Engineer: What kind of surface does this minibinder cover on its target, a PadR family transcriptional regulator?

The target sequence is: MRECCDMRGFLSFIVLRLISKKSMSGHELSQEIKKRKGSKPSPGTIYPVLKALSENGFIEEIKDKGKIKKYRLTKKGKKELEIATVKFCQIFYDMKDEFGRRC

The starting binder, 82 residues long, is: GEEELKEIEKKLEEASKIPDLNEASRIFVEQFKILEKEGDAELAERLIKSEAGIKLFIILFKRGPKDVVWNVIEAFIRAVMQ

Analyst: The surface is mostly helical. It includes the hydrophobic target residues F10, F13, F88, I91, F92, M95 and F99, a basic stretch from K35 to K37, and the acidic D94 and E98. All the structures and outcomes here are computed predictions of the interface, not measurements. Each design is compared with the parent, meaning the best design so far. The first parent is the starting binder, which has no reliable placement on the target.

Engineer: What does F61I do in the binder's fourth helix?

Analyst: Predicted binding is about the same, so the parent stays. The new isoleucine rests against target F99, but trading one hydrophobic side chain for another brings no clear advantage.

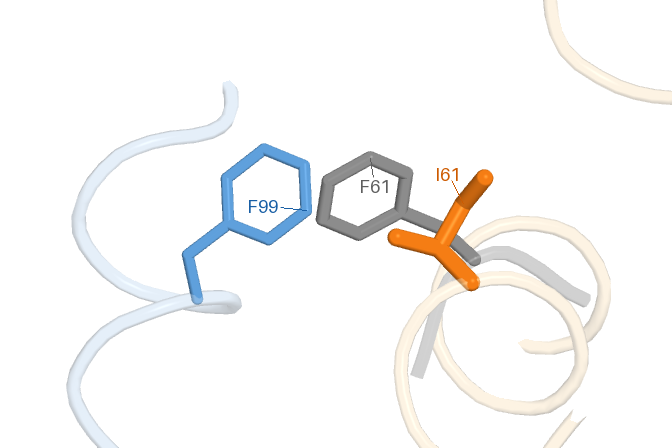
Binder mutation F61I is shown with target F99, with the old side chain in gray, the new one in orange and the target in blue. The close-ups each come from a single predicted structure, whose polar contacts are dashed; a bond that most other predictions lack is treated as absent in the text.

Engineer: And D67S, in the fifth helix?

Analyst: It is expected neither to help nor to hurt, and is not kept. Serine removes a negative charge, but the binder's placement remains uncertain.

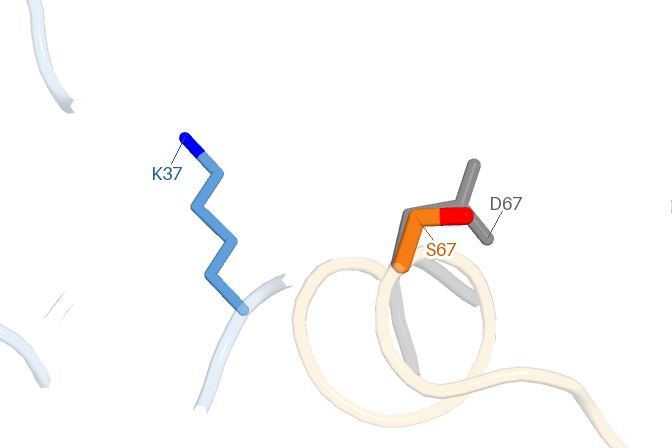
Binder mutation D67S is shown with target K37.

Engineer: What about K66D, next door?

Analyst: That is predicted to weaken binding, so lysine stays. The mutation reverses a charge, but neither version docks reliably enough for contacts to explain the loss.

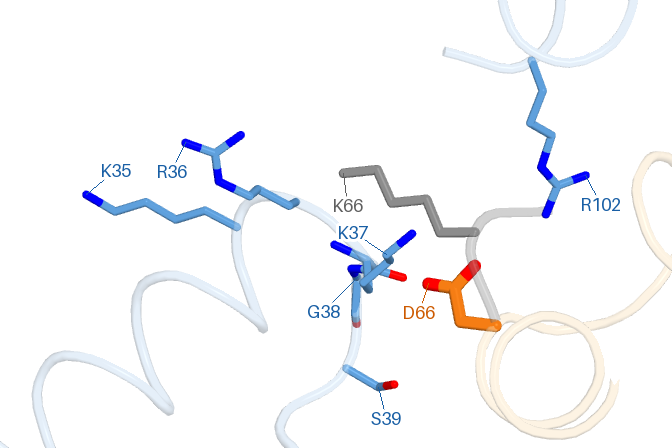
Binder mutation K66D is shown with target K35 through S39 and R102.

Engineer: How does I73M fare, further along that helix?

Analyst: No real change in binding is predicted, and it is set aside. Methionine is more flexible than isoleucine and still hydrophobic, but the binder has no settled position with either.

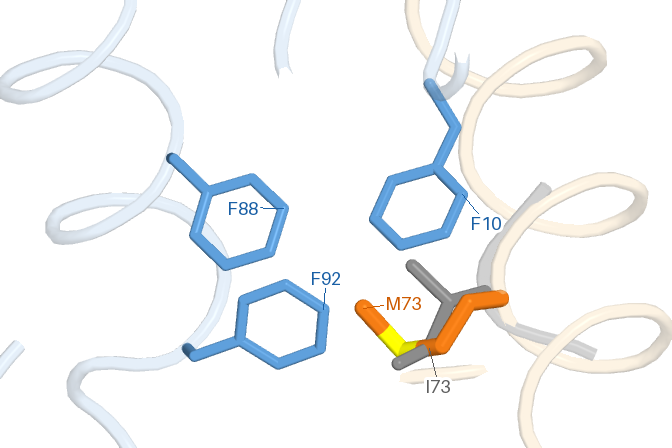
Binder mutation I73M is shown with target F10, F88 and F92.

Engineer: What happens with R78N, also in the fifth helix?

Analyst: It is predicted to strengthen binding greatly, and this design becomes the parent. The binder now has a well-defined position, with N78 hydrogen bonding to the backbone of target F10. A short, neutral amide plausibly fits near that backbone where a long, charged arginine does not.

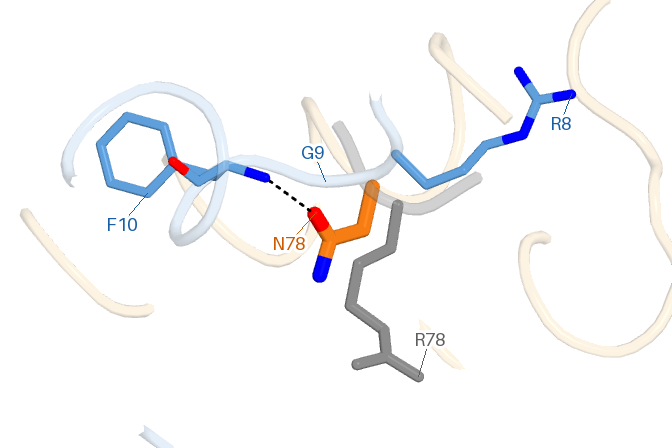
Binder mutation R78N is shown with target R8, G9 and F10.

Engineer: What about E42K/F57L, in the third and fourth helices?

Analyst: The pair is expected to hurt and is dropped. Binder position 42 makes no lasting target contact in either form, while leucine loses the packing F57 has against target F92, M95 and F99. Among other shifts, binder K62 loses its hydrogen bond to the target F99 backbone, and binder E45 nears the like-charged target D94. The missing ring is the likelier cause, though neither mutation is isolated.

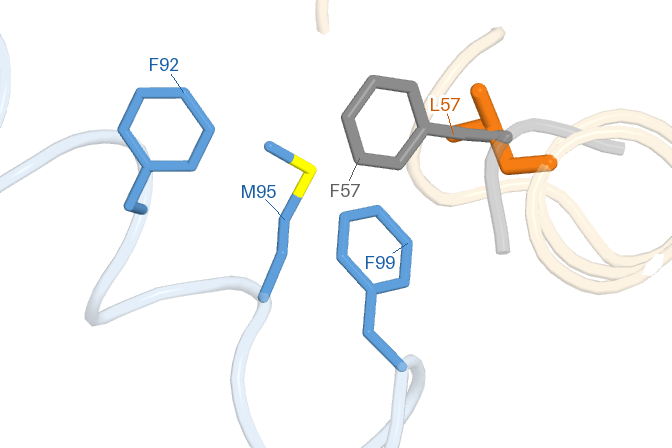
Binder mutation F57L is shown with target F92, M95 and F99.

Engineer: And K66S/E74F, both in the fifth helix?

Analyst: Together they are predicted to weaken binding sharply, so the parent stands. In the parent, K66 hydrogen bonds to the backbone of target K35, and E74 lies against target F10. With both replaced, the binder has no dependable placement, and this design cannot divide the blame.

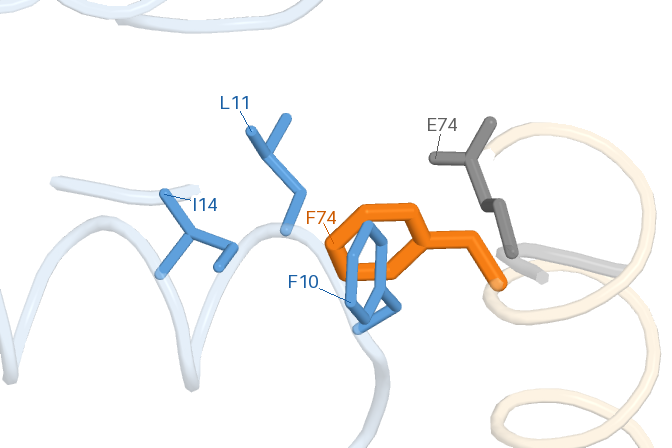
Binder mutation E74F, laid onto the parent's pose, is shown with target F10, L11 and I14.

Engineer: What does E74L do alone?

Analyst: It is expected to hurt badly, and glutamate is retained. The parent's contact between E74 and target F10 gives way to uncertain docking. Leucine might seem a natural partner for phenylalanine, so that contact does not explain the loss. Since E74F also appears in a poor design, this position may need a polar or acidic side chain.

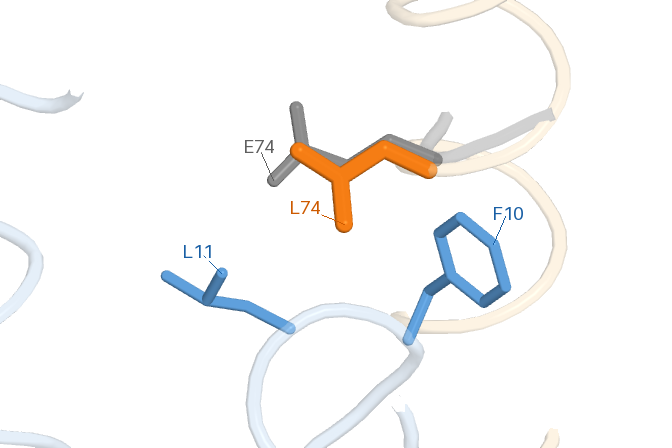
Binder mutation E74L is shown with target F10 and L11.

Engineer: How about I77Y, one helical turn along?

Analyst: This one is expected to help, and it joins R78N in the parent. Isoleucine touches target F10, F88 and F92, whereas tyrosine keeps F10 and F88, leaves F92 and reaches G9 and F13. Its broad ring probably fills this aromatic patch better. Other contacts shift too, with binder F76 meeting target F88 and binder I58 leaving target E98.

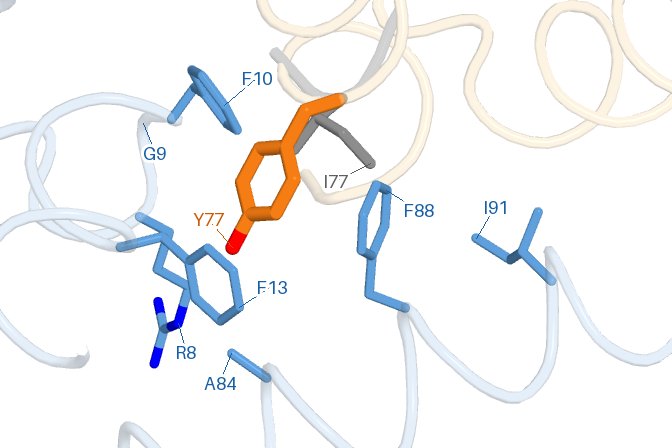
Binder mutation I77Y is shown with target residues including G9, F10, F13 and F88.

Engineer: What does I73M do in this parent?

Analyst: It leaves predicted binding essentially unchanged, so isoleucine stays. Methionine keeps the contact with target F10 and adds F88, a reminder that touching more of the target need not improve a design.

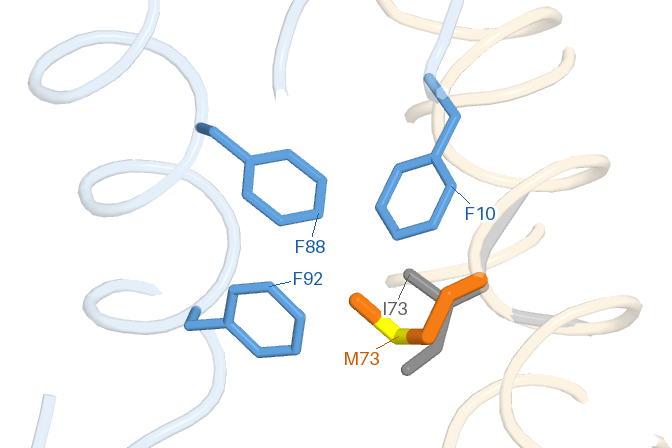
Binder mutation I73M is shown with target F10, F88 and F92.

Engineer: And K66Y/F76M, in the same helix?

Analyst: The combination is predicted to weaken binding greatly and is discarded. Binder K66 hydrogen bonds to the target K35 backbone and lies along K37 and G38, while tyrosine only grazes that stretch. At binder position 76, methionine keeps target F92 but exchanges F88 and I91 for M95. A salt bridge from binder K49 to target D94 also disappears. Either mutation could be responsible, and new packing elsewhere apparently fails to compensate.

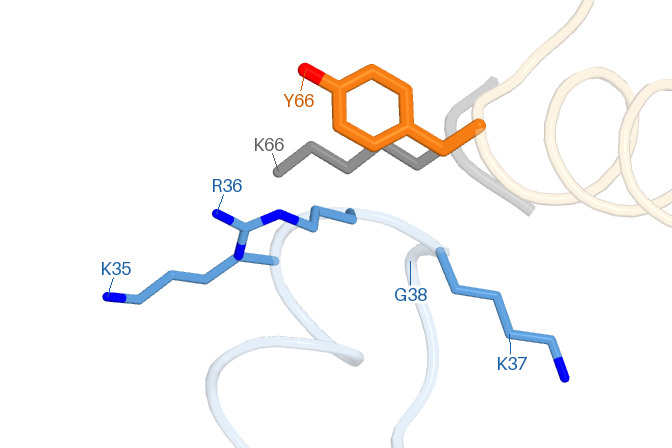
Binder mutation K66Y is shown with target K35, R36, K37 and G38.

Engineer: What about M81Y, in the loop at the binder's end?

Analyst: It is expected to hurt, so methionine remains. M81 nestles against target A84, K87 and F88. Tyrosine gives up A84 while gaining I91 and a hydrogen bond to the K87 backbone, and binder F76 loses touch with target F88. The rigid ring may disturb nearby packing by more than its hydrogen bond repays.

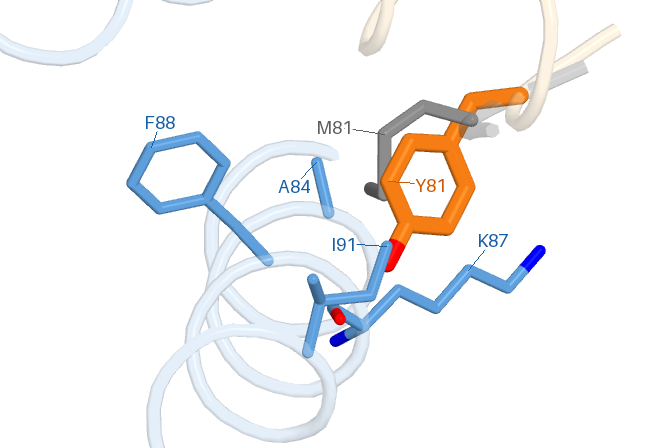
Binder mutation M81Y is shown with target A84, K87, F88 and I91.

Engineer: How does Y77F compare with the parent?

Analyst: The prediction is about level, and tyrosine is kept. Phenylalanine meets the same target residues, G9, F10, F13 and F88, which suggests that the ring matters and the hydroxyl adds little.

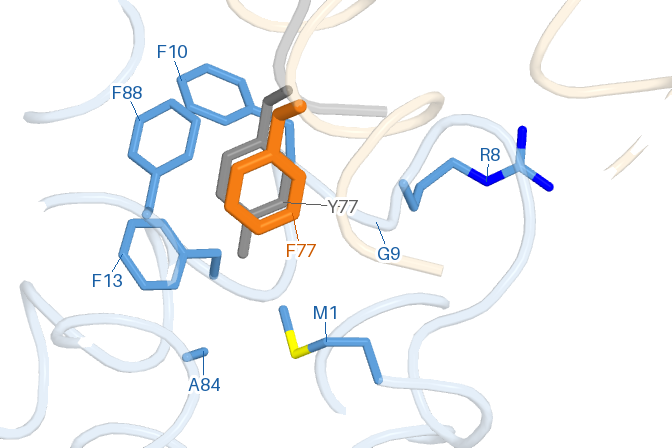
Binder mutation Y77F is shown with target residues including G9, F10, F13 and F88.

Engineer: And Y77D?

Analyst: Aspartate is predicted to weaken binding severely and is not adopted. The ring that covers target G9, F10, F13 and F88 is gone, and the binder no longer docks convincingly. A short, charged side chain would probably leave a gap and be costly to bury among these phenylalanines.

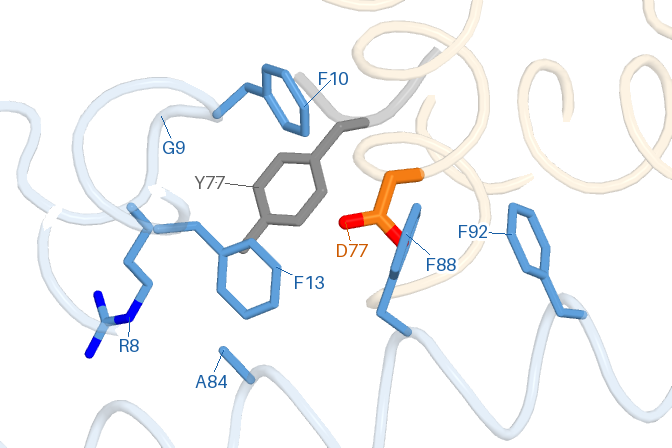
Binder mutation Y77D, laid onto the parent's pose, is shown with target residues including F10, F13, F88 and F92.

Engineer: What comes of W70F/Y77F, both in the fifth helix?

Analyst: That pairing is expected to hurt, leaving the parent in place. Binder W70 spans target F10, I14, I33, R36 and K37, but phenylalanine reaches only F10 and K37. Position 77 keeps its contacts, and Y77F alone makes little difference, so the loss most likely comes from the smaller ring at position 70.

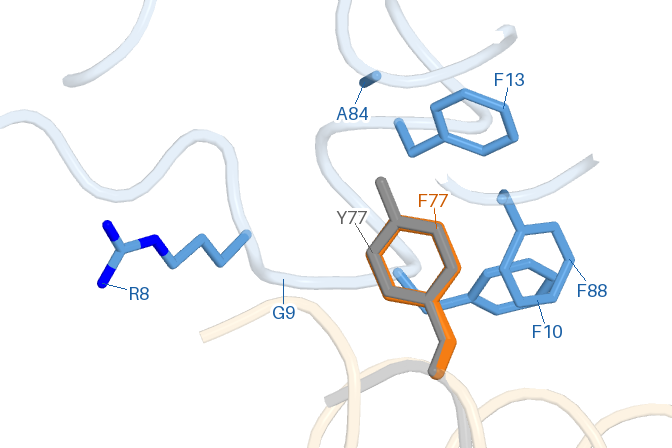
Binder mutation Y77F is shown with target R8, G9, F10, F13, A84 and F88.

Engineer: What about I54K/F76I, in the fourth and fifth helices?

Analyst: These are predicted to strengthen binding, and both are carried forward. Binder position 54 moves its contact from target E98 to M95, while position 76 keeps target F92 and releases F88 and I91. Binder I48 and K49 now meet target I91, and binder I58 reaches target M95. Binder E45 no longer sits near the like-charged target D94, although K49 loses its salt bridge there. The gain may reflect repacking and less repulsion, but neither mutation can be credited alone.

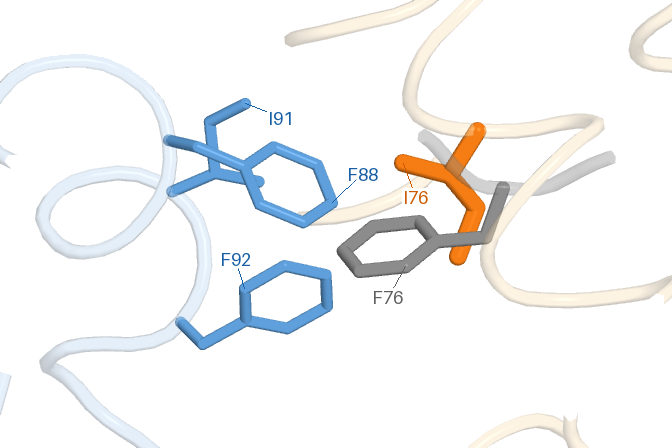
Binder mutation F76I is shown with target F88, I91 and F92.

Engineer: Which design is best overall?

Analyst: The one carrying I54K/F76I/I77Y/R78N. It is predicted to bind far better than the starting binder, and its interface is modelled with confidence.

Its sequence is: GEEELKEIEKKLEEASKIPDLNEASRIFVEQFKILEKEGDAELAERLIKSEAGKKLFIILFKRGPKDVVWNVIEAIYNAVMQ

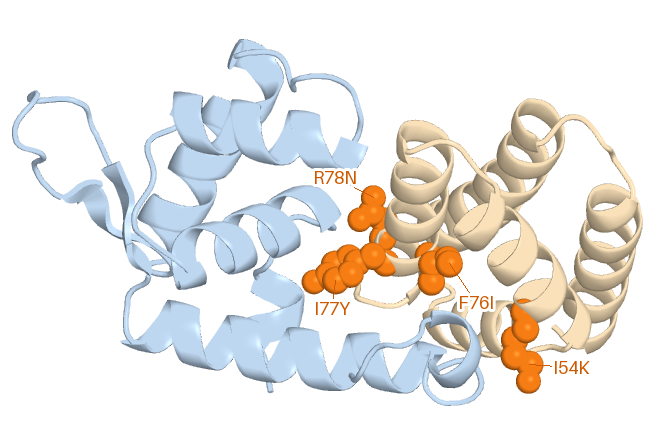
The whole final complex is shown with the target in pale blue, the binder in pale orange and the side chains that differ from the start as orange spheres.

Engineer: So what does this target want from a binder?

Analyst: The predictions favor a fifth helix fitted closely around target F10. On the binder, that means a large tryptophan at 70, tyrosine or phenylalanine at 77 to reach target F13 and F88, glutamate at 74, and asparagine at 78 to hydrogen bond to the target backbone. They also favor keeping lysine at 66 for the backbone of target K35, flexible methionine at 81, and probably phenylalanine at 57 against target F92 and M95. Lysine at 54 and isoleucine at 76 are supported only as a pair.

The choices to avoid, by these predictions, are arginine at 78, aspartate at 66 or 77, leucine and possibly other hydrophobic residues at 74, tyrosine at 81, and probably smaller side chains at 57 and 70. Position 73 accepts either isoleucine or methionine, while the apparent tolerance at 61 and 67 is less certain because it comes from a parent with no settled placement.